Q: How does an antibody grip a largely helical surface where charged side chains lie among hydrophobic ones? Burying a charge costs it its water, so shape and polarity both have to fit. The target is a MerR transcriptional regulator from Actinomycetes: MAGHLQIGEVAERTGLSLRTIRYYGEVDLVSPSSRSEGGFRLYTEHDVERLQVVKRMKPLDFTLEEMREVLSVLDRLEAAGPADRADLLADLTRVRAEAEARRTRLRAKLDAAEAFLADLDRTLGA

The starting antibody Fv, numbered sequentially along each chain, is: VH: QVQLVQSGAEVKKPGASVKVSCKASGYIFTDGDISWVRQAPGQGLEWMGVISGSGYPEYAQKLQGRVTMTTDTSTSTAYMELRSLRSDDTAVYYCARQDHKGLSVWGQGTTVTVSS VL: DIQMTQSPSSLSASVGDRVTITCRASEDIDKYLSWYQQKPGKAPKLLIYAADKLETGVPSRFSGSGSGTDFTLTISSLQPEDFATYYCQQYSSKDTFGQGTKLEIK

In silico complex, binder last:
């Protein structure tokens, strides 16, 4: 029981609704690590970290499958011996490149929005 | 500061549909769920359903088949469409952000009047 | 769906009174219950979440207690601005509400 969290504390730590946390378990994105004898979902600190990864990927428009793949790579890295580690790090490097591309697209949109707001401010005499 | 701003009042005839919008700001839209709650005149609060910021909906059984909830993540906007309107659908319709606290932030409400 | 039964449906009280409102769930909802205050013409406002946690900016005269199926909202010393309708709401599954308690000035 030490190091295990019930869903209410997971929600408090992540800011996510109980519904969202349960949904991620139902679709096998972030499943509870175990269940109590009464059937309550039990999460570890690692599970909370996985939920935080999901929260950070969502605004970059990663799909459920893409997020599942990233979590799988991260989990396998934790358990990897030297022979598998290089391939997993290459996979993670590819994910980083994709996240970078999405960040660049968001930056371009922000820059365009800032330029338009500046145009409006000039017209309004701000 | 988290803010939910809803579309304006609607007057509809029975049999029509209504679509209410709810624009969110002040948080990452995909982090939270949007619940829809209505309140008929002089009545209590009735939960209609919830949709995640990623567009996964769940509806109250009473409304299943008549309601559709959607999101547009590019504009941080949730929508609730109620079809085949009846006079007893006259109510104030609220959106609210659902998070670890339940319904932590509420929109201002949208009055929908259904009359012949 | 989980049914929420709120009691009483209405209540008259004077400024300074201690007021207690109860809410009962049809099944175990652990502590996943919130309390809301609603004044006429306004959206509901969150007061208490997780049964007993006070939302930011809510006066300390408000408190909540309970777990499982039986829950209580208490206002320790009623103020003029506290006259409103109060709702409990479970958020364990599908966000169901109690029918409300209208608190009126005596």
């Amino acid at each position: 029981m030490a190091g295990h969290l019930q869903i209410g504390e997971v929600a408090e730590r992540t800011g996510l609704s109980l519904r969202t946390i349960r949904y991620y378990g139902e679709v096998d994105l972030v499943s509870p690590s175990s269940r109590s004898e009464g059937g309550f979902r039990l999460y570890t600190e690692h599970d909370v970290e996985r939920l935080q990864v999901v929260k950070r990927m969502k605004p970059l428009d990663f799909t459920l499958e893409e997020m599942r793949e990233v979590l799988s790579v991260l989990d396998r890295l934790e358990a990897a011996g030297p022979a598998d580690r290089a391939d997993l790090l290459a996979d993670l490097t590819r994910v980083r490149a994709e996240a970078e591309a999405r960040r660049t697209r968001l930056r371009a949109k922000l820059d365009a929005a800032e330029a338009f707001l500046a145009d409006l401010d000039r017209t309004l005499g701000a | 500061q988290v803010q939910l701003v809803q579309s304006g009042a609607e007057v509809k005839k029975p049999g029509a549909s209504v679509k209410v919008s709810c624009k969110a700001s002040g948080y990452i839209f995909t982090d939270g769920d949007i619940s829809w709650v209505r309140q008929a005149p002089g009545q209590g609060l009735e939960w209609m359903g919830v949709i995640s910021g990623s567009g996964y909906p769940e509806y109250a059984q009473k409304l299943q088949g008549r309601v559709t909830m959607t999101t547009d993540t590019s504009t941080s906007t949730a929508y609730m469409e109620l079809r085949s309107l009846r006079s007893d659908d006259t109510a104030v319709y609220y959106c609210a952000r659902q998070d670890h606290k339940g319904l932590s932030v509420w929109g201002q409400g949208t009055t929908v009047t259904v009359s012949s | 769906d989980i049914q929420m039964t709120q009691s009483p449906s209405s209540l008259s009280a004077s400024v300074g009174d201690r007021v207690t409102i109860t809410c009962r769930a049809s099944e175990d909802i652990d502590k996943y219950l919130s309390w809301y205050q609603q004044k006429p013409g306004k959206a509901p406002k969150l007061l208490i979440y997780a049964a007993d946690k006070l939302e930011t900016g809510v006066p300390s005269r408000f408190s909540g207690s309970g777990s499982g199926t039986d829950f209580t909202l208490t206002i320790s010393s009623l103020q003029p601005e506290d006259f409103a309708t109060y709702y409990c709401q479970q958020y364990s599954s599908k966000d169901t509400f109690g029918q409300g308690t209208k608190l009126e000035i005596k």

A: The site offers Arg19, Arg22, Lys55 and Lys58 for charge pairing, Ser17 and Thr20 for hydrogen bonds, and Leu18 and Tyr23 for packing. All structures and outcomes here are model predictions, untested by experiment.

Q: In the first trial, where does heavy-chain isoleucine 51 to valine stand against the starting design, our running best?

A: About level in predicted binding, so it is not kept. Either side chain at this CDR-H2 position only grazes target Arg19, leaving little to gain or lose.

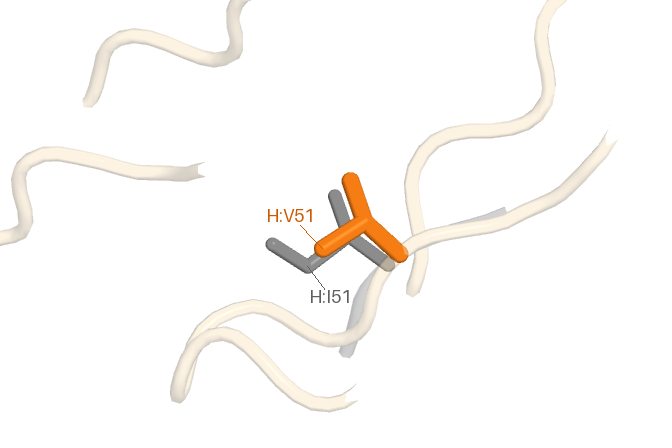
Heavy-chain isoleucine 51 to valine, with old side chains gray, new ones orange and target residues blue in the close-ups, though none is near enough to appear here. Dashes in these pictures mark polar contacts in a single prediction; the text follows the consensus of the predictions, so the two can differ.

Q: How does predicted affinity change with heavy-chain tyrosine 56 to glycine?

A: It holds steady, and tyrosine stays. The ring's packing against target Arg19 and Tyr23 disappears, but the backbone hydrogen bond to Arg19 survives. Heavy-chain Ser52 gains a bond to target Arg19, and heavy-chain Ser54 reaches target Tyr23 and Tyr24, perhaps compensating.

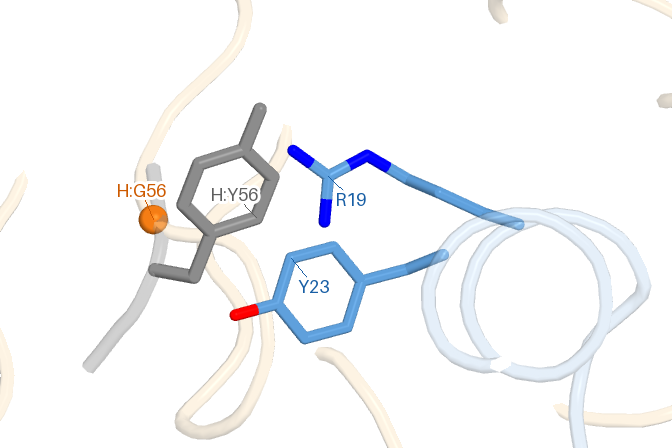
Heavy-chain tyrosine 56 to glycine, beside target Arg19 and Tyr23.

Q: Does heavy-chain aspartate 31 to tyrosine, with light-chain aspartate 30 to serine, make a better binder?

A: No, a poorer one by prediction, so both are dropped. In CDR-H1, tyrosine trades a salt bridge with target Lys55 for a bond to its backbone and added packing on target Pro59. The light-chain serine loses a faint contact with target Gln6. The lost charge pair may matter, but neither substitution is isolated.

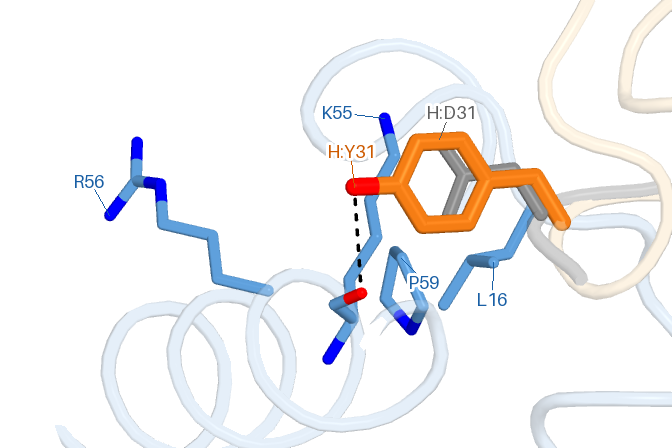
Heavy-chain aspartate 31 to tyrosine, near target Leu16, Lys55, Arg56 and Pro59.

Q: What affinity change is expected from heavy-chain aspartate 33 to arginine?

A: A large decrease, and it is discarded. The aspartate hydrogen-bonds to target Ser17 and Thr20 and pairs with target Arg19. The variant has no reliable pose, but a long cation plausibly suits neither those hydroxyls nor the neighbouring positive charge.

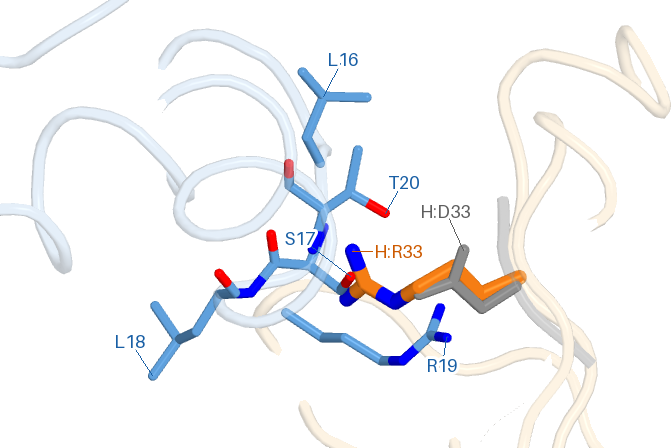
Heavy-chain aspartate 33 to arginine, overlaid on the earlier pose beside target Leu16 through Thr20.

Q: How is recognition altered by heavy-chain isoleucine 51 to tryptophan and aspartate 99 to tyrosine, with light-chain tyrosine 91 to tryptophan?

A: Predicted recognition worsens sharply, and none is kept. Originally, heavy-chain Ile51 skims target Arg19, heavy-chain Asp99 skims target Gly15 through Ser17, and light-chain Tyr91 rests on target Leu18. The larger rings may crowd the site, but without a trustworthy pose the cause is uncertain.

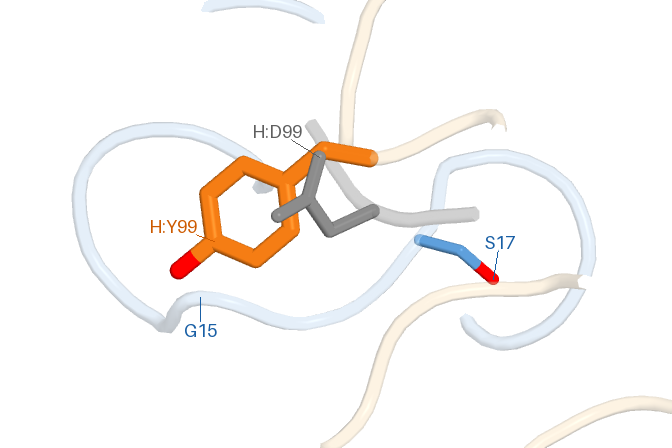
Heavy-chain aspartate 99 to tyrosine, near target Gly15 and Ser17.

Q: Would heavy-chain serine 54 to glycine and glycine 55 to aspartate, with light-chain lysine 94 to glycine, be preferred?

A: Yes, this variant is predicted to bind better and becomes the running best. The contacts do not explain why. None of the new residues steadily touches the target, heavy-chain Ser54's bond to target Lys58 is gone, and heavy-chain Asp33 no longer pairs with target Arg19. A more negative binder might simply suit this arginine- and lysine-rich site.

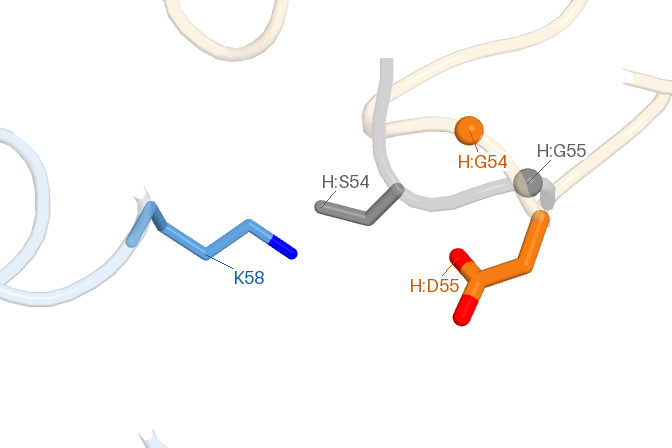
Heavy-chain serine 54 to glycine and glycine 55 to aspartate, near target Lys58.

Q: Where does heavy-chain glycine 53 to serine stand against that running best?

A: Roughly level in the prediction, so glycine remains. A glancing contact with target Lys58 becomes a backbone hydrogen bond, which may be worth little more than the bond to water it replaces.

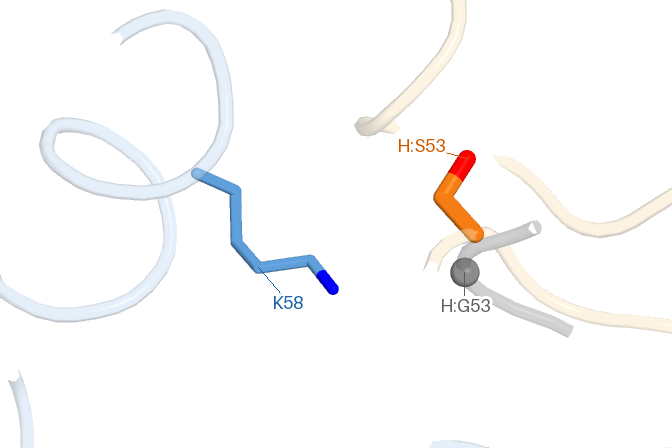
Heavy-chain glycine 53 to serine, beside target Lys58.

Q: What does heavy-chain threonine 30 to lysine do to predicted affinity?

A: It falls, and threonine stays. Threonine packs against target Lys58, whereas lysine forms a salt bridge with target Asp61. The new pair probably fails to repay the lost packing and the extra positive charge near target Lys58.

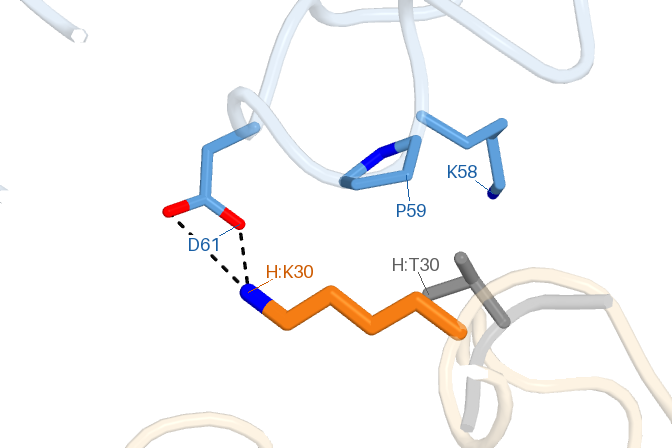
Heavy-chain threonine 30 to lysine, among target Lys58, Pro59 and Asp61.

Q: Is the binder better with heavy-chain aspartate 33 to leucine, valine 50 to glutamine and histidine 100 to serine?

A: No, it is predicted to be far poorer and is set aside, with no dependable pose. The original residues all contact the target: the aspartate at Ser17 and Thr20, the valine at Arg19, and the histidine at Ala11, Glu12 and Gly15. Leucine cannot hydrogen-bond through its side chain, making position 33 a suspect again, though any of these substitutions could contribute.

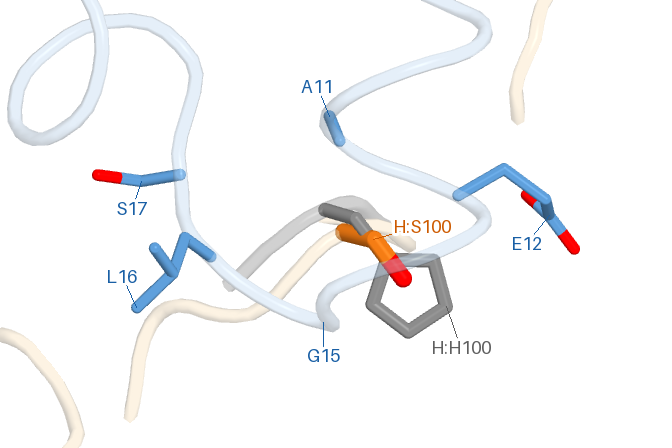
Heavy-chain histidine 100 to serine, overlaid on the earlier pose near target Ala11, Glu12, Gly15, Leu16 and Ser17.

Q: What is the expected affinity change for heavy-chain histidine 100 to tyrosine, with light-chain tyrosine 32 to aspartate and serine 93 to asparagine?

A: A decrease, so the running best stands. Heavy-chain Tyr100 covers the same patch as histidine, and light-chain position 93 still just brushes target Arg22. Light-chain Asp32 keeps contact with target Leu18 but loses packing on target Ile7 and Gly8 and the bond to Gly8's backbone. That loss is the likeliest cause, and it comes despite a new salt bridge between heavy-chain Asp55 and target Lys58.

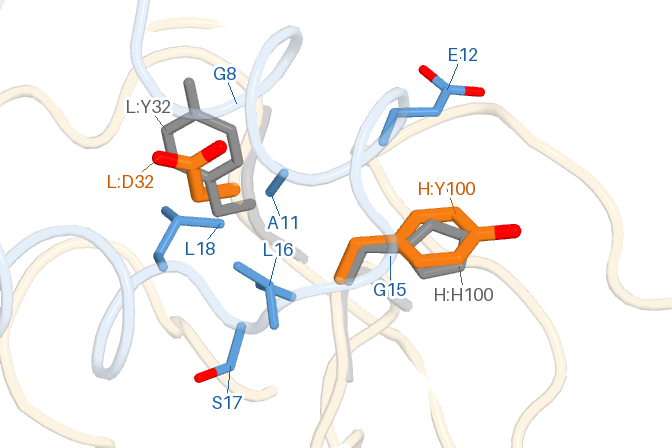
Heavy-chain histidine 100 to tyrosine and light-chain tyrosine 32 to aspartate, near target Gly8, Ala11, Glu12 and Gly15 through Leu18.

Q: How do heavy-chain glycine 54 to serine and aspartate 55 to glycine, with light-chain leucine 33 to valine, affect recognition?

A: It is predicted to worsen greatly, and all are dropped. The restored serine only grazes target Lys58, the other positions make no steady target contact, and heavy-chain Asp33 regains its salt bridge with target Arg19. These contacts leave the fall unexplained. Lost negative charge or altered support beneath CDR-L1 could be responsible.

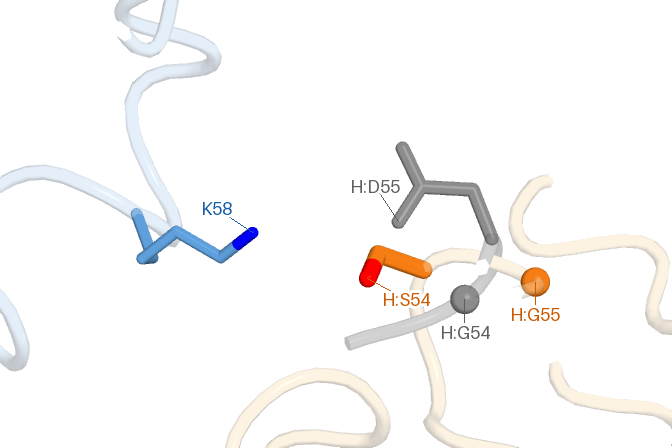
Heavy-chain glycine 54 to serine and aspartate 55 to glycine, near target Lys58.

Q: Would heavy-chain glycine 32 to alanine with serine 52 to asparagine be preferred over the running best?

A: Yes, predicted binding is better, and both are carried forward. Position 52 switches its hydrogen bond from target Arg19 to Thr20, and heavy-chain Asp55 pairs with target Lys58. The alanine has no steady target contact but might stiffen CDR-H1. Their contributions cannot be separated.

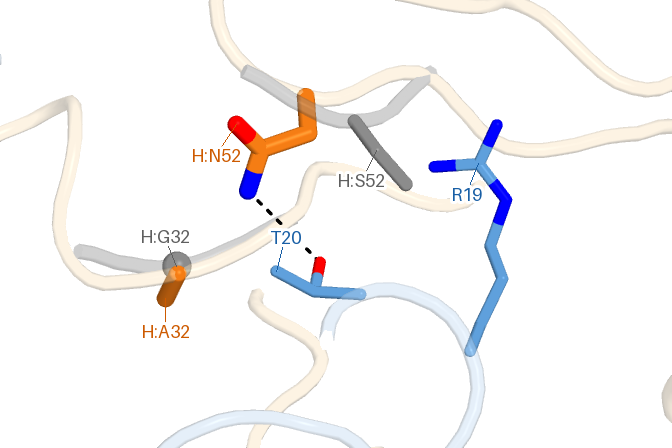
Heavy-chain serine 52 to asparagine and glycine 32 to alanine, near target Arg19 and Thr20.

Q: Where does heavy-chain asparagine 52 to methionine stand?

A: Ahead in predicted binding, making it the running best. Methionine gives up the bond to target Thr20 and lies against target Arg19, Thr20 and Tyr23. Its flexible, nonpolar chain probably suits their carbon-rich surfaces better than a short polar group does. Heavy-chain Trp47 now meets target Arg19, and the heavy-chain Gly53 backbone bonds to target Lys58. Against that, heavy-chain Tyr56 loses its backbone bond to target Arg19, and heavy-chain Glu58 nears the like-charged target Glu26.

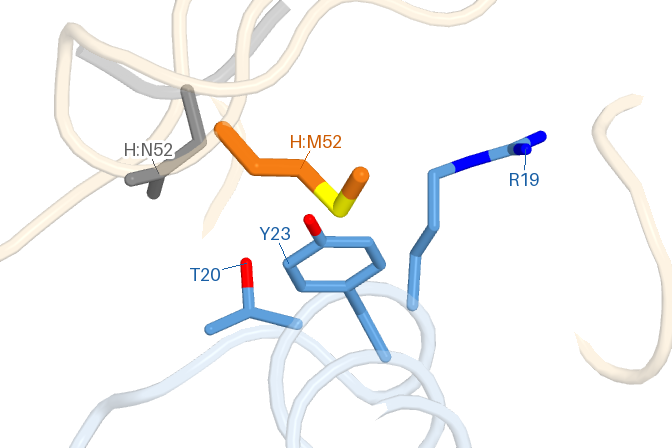
Heavy-chain asparagine 52 to methionine, beside target Arg19, Thr20 and Tyr23.

Q: How does predicted affinity respond to light-chain tyrosine 91 to valine with glycine 94 to serine?

A: It barely moves, so neither is kept. Tyrosine's packing on target Leu18 dwindles to light contact with Leu18 and Arg22, while position 94 still skims target Arg19. A new bond from the light-chain Ser93 backbone to target Arg19 may offset the loss.

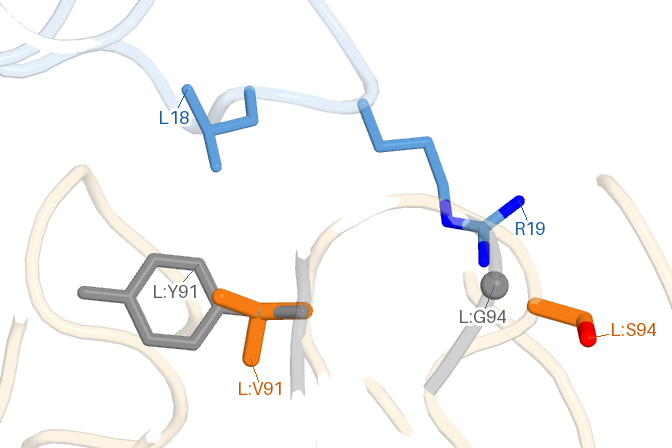
Light-chain tyrosine 91 to valine and glycine 94 to serine, near target Leu18 and Arg19.

Q: Does heavy-chain aspartate 55 to glycine, with light-chain tyrosine 32 to tryptophan, give a better binder?

A: No, the prediction is poorer, and both are dropped. Glycine forfeits the salt bridge with target Lys58. Tryptophan still covers target Gly8 and Leu18 but loses target Ile7 and the bond to Gly8's backbone. Either loss could outweigh heavy-chain Glu58's new packing on target Arg19.

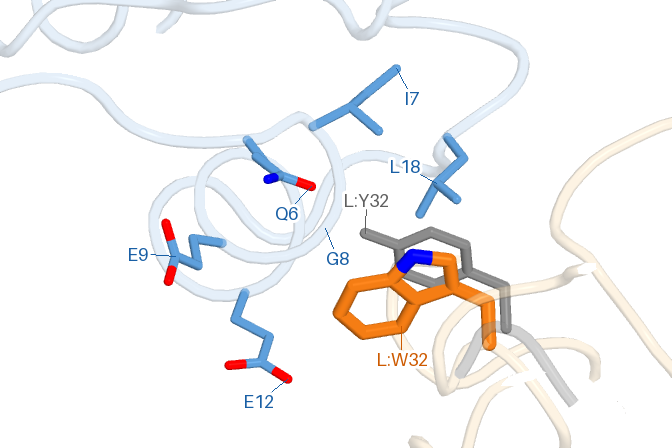
Light-chain tyrosine 32 to tryptophan, near target Gln6 through Glu9, Glu12 and Leu18.

Q: Which design is best overall?

A: The one carrying heavy-chain Ala32, Met52, Gly54 and Asp55 with light-chain Gly94. It has a confidently modelled interface and is predicted to bind far better than the start: VH: QVQLVQSGAEVKKPGASVKVSCKASGYIFTDADISWVRQAPGQGLEWMGVIMGGDYPEYAQKLQGRVTMTTDTSTSTAYMELRSLRSDDTAVYYCARQDHKGLSVWGQGTTVTVSS VL: DIQMTQSPSSLSASVGDRVTITCRASEDIDKYLSWYQQKPGKAPKLLIYAADKLETGVPSRFSGSGSGTDFTLTISSLQPEDFATYYCQQYSSGDTFGQGTKLEIK

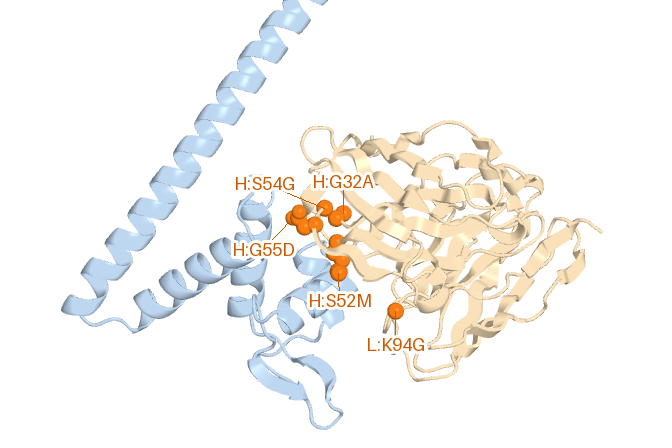
The final complex, with the target pale blue, the binder pale orange and side chains that differ from the start as orange spheres.

Q: What does this target want from a binder?

A: The predictions favor a small hydrogen-bond acceptor, aspartate, at heavy-chain 33 for target Ser17 and Thr20, and a flexible hydrophobe at heavy-chain 52 against target Arg19, Thr20 and Tyr23. They also favor compact threonine at heavy-chain 30, beside target Lys58.

With less certainty, since these changed only alongside others, they favor aspartates at heavy-chain 31 and 55 near target Lys55 and Lys58, a ring at heavy-chain 100, and tyrosine at light-chain 32 for both packing and backbone bonding at target Gly8. The modelled interface also pairs heavy-chain Glu58 and light-chain Asp95 with target Arg19, and light-chain Lys53 with target Glu12, though no trial probes these.

The predictions argue against positive charge at heavy-chain 30 or 33, against adding several bulky rings at once, and against assuming that an extra hydrogen bond or salt bridge means tighter binding.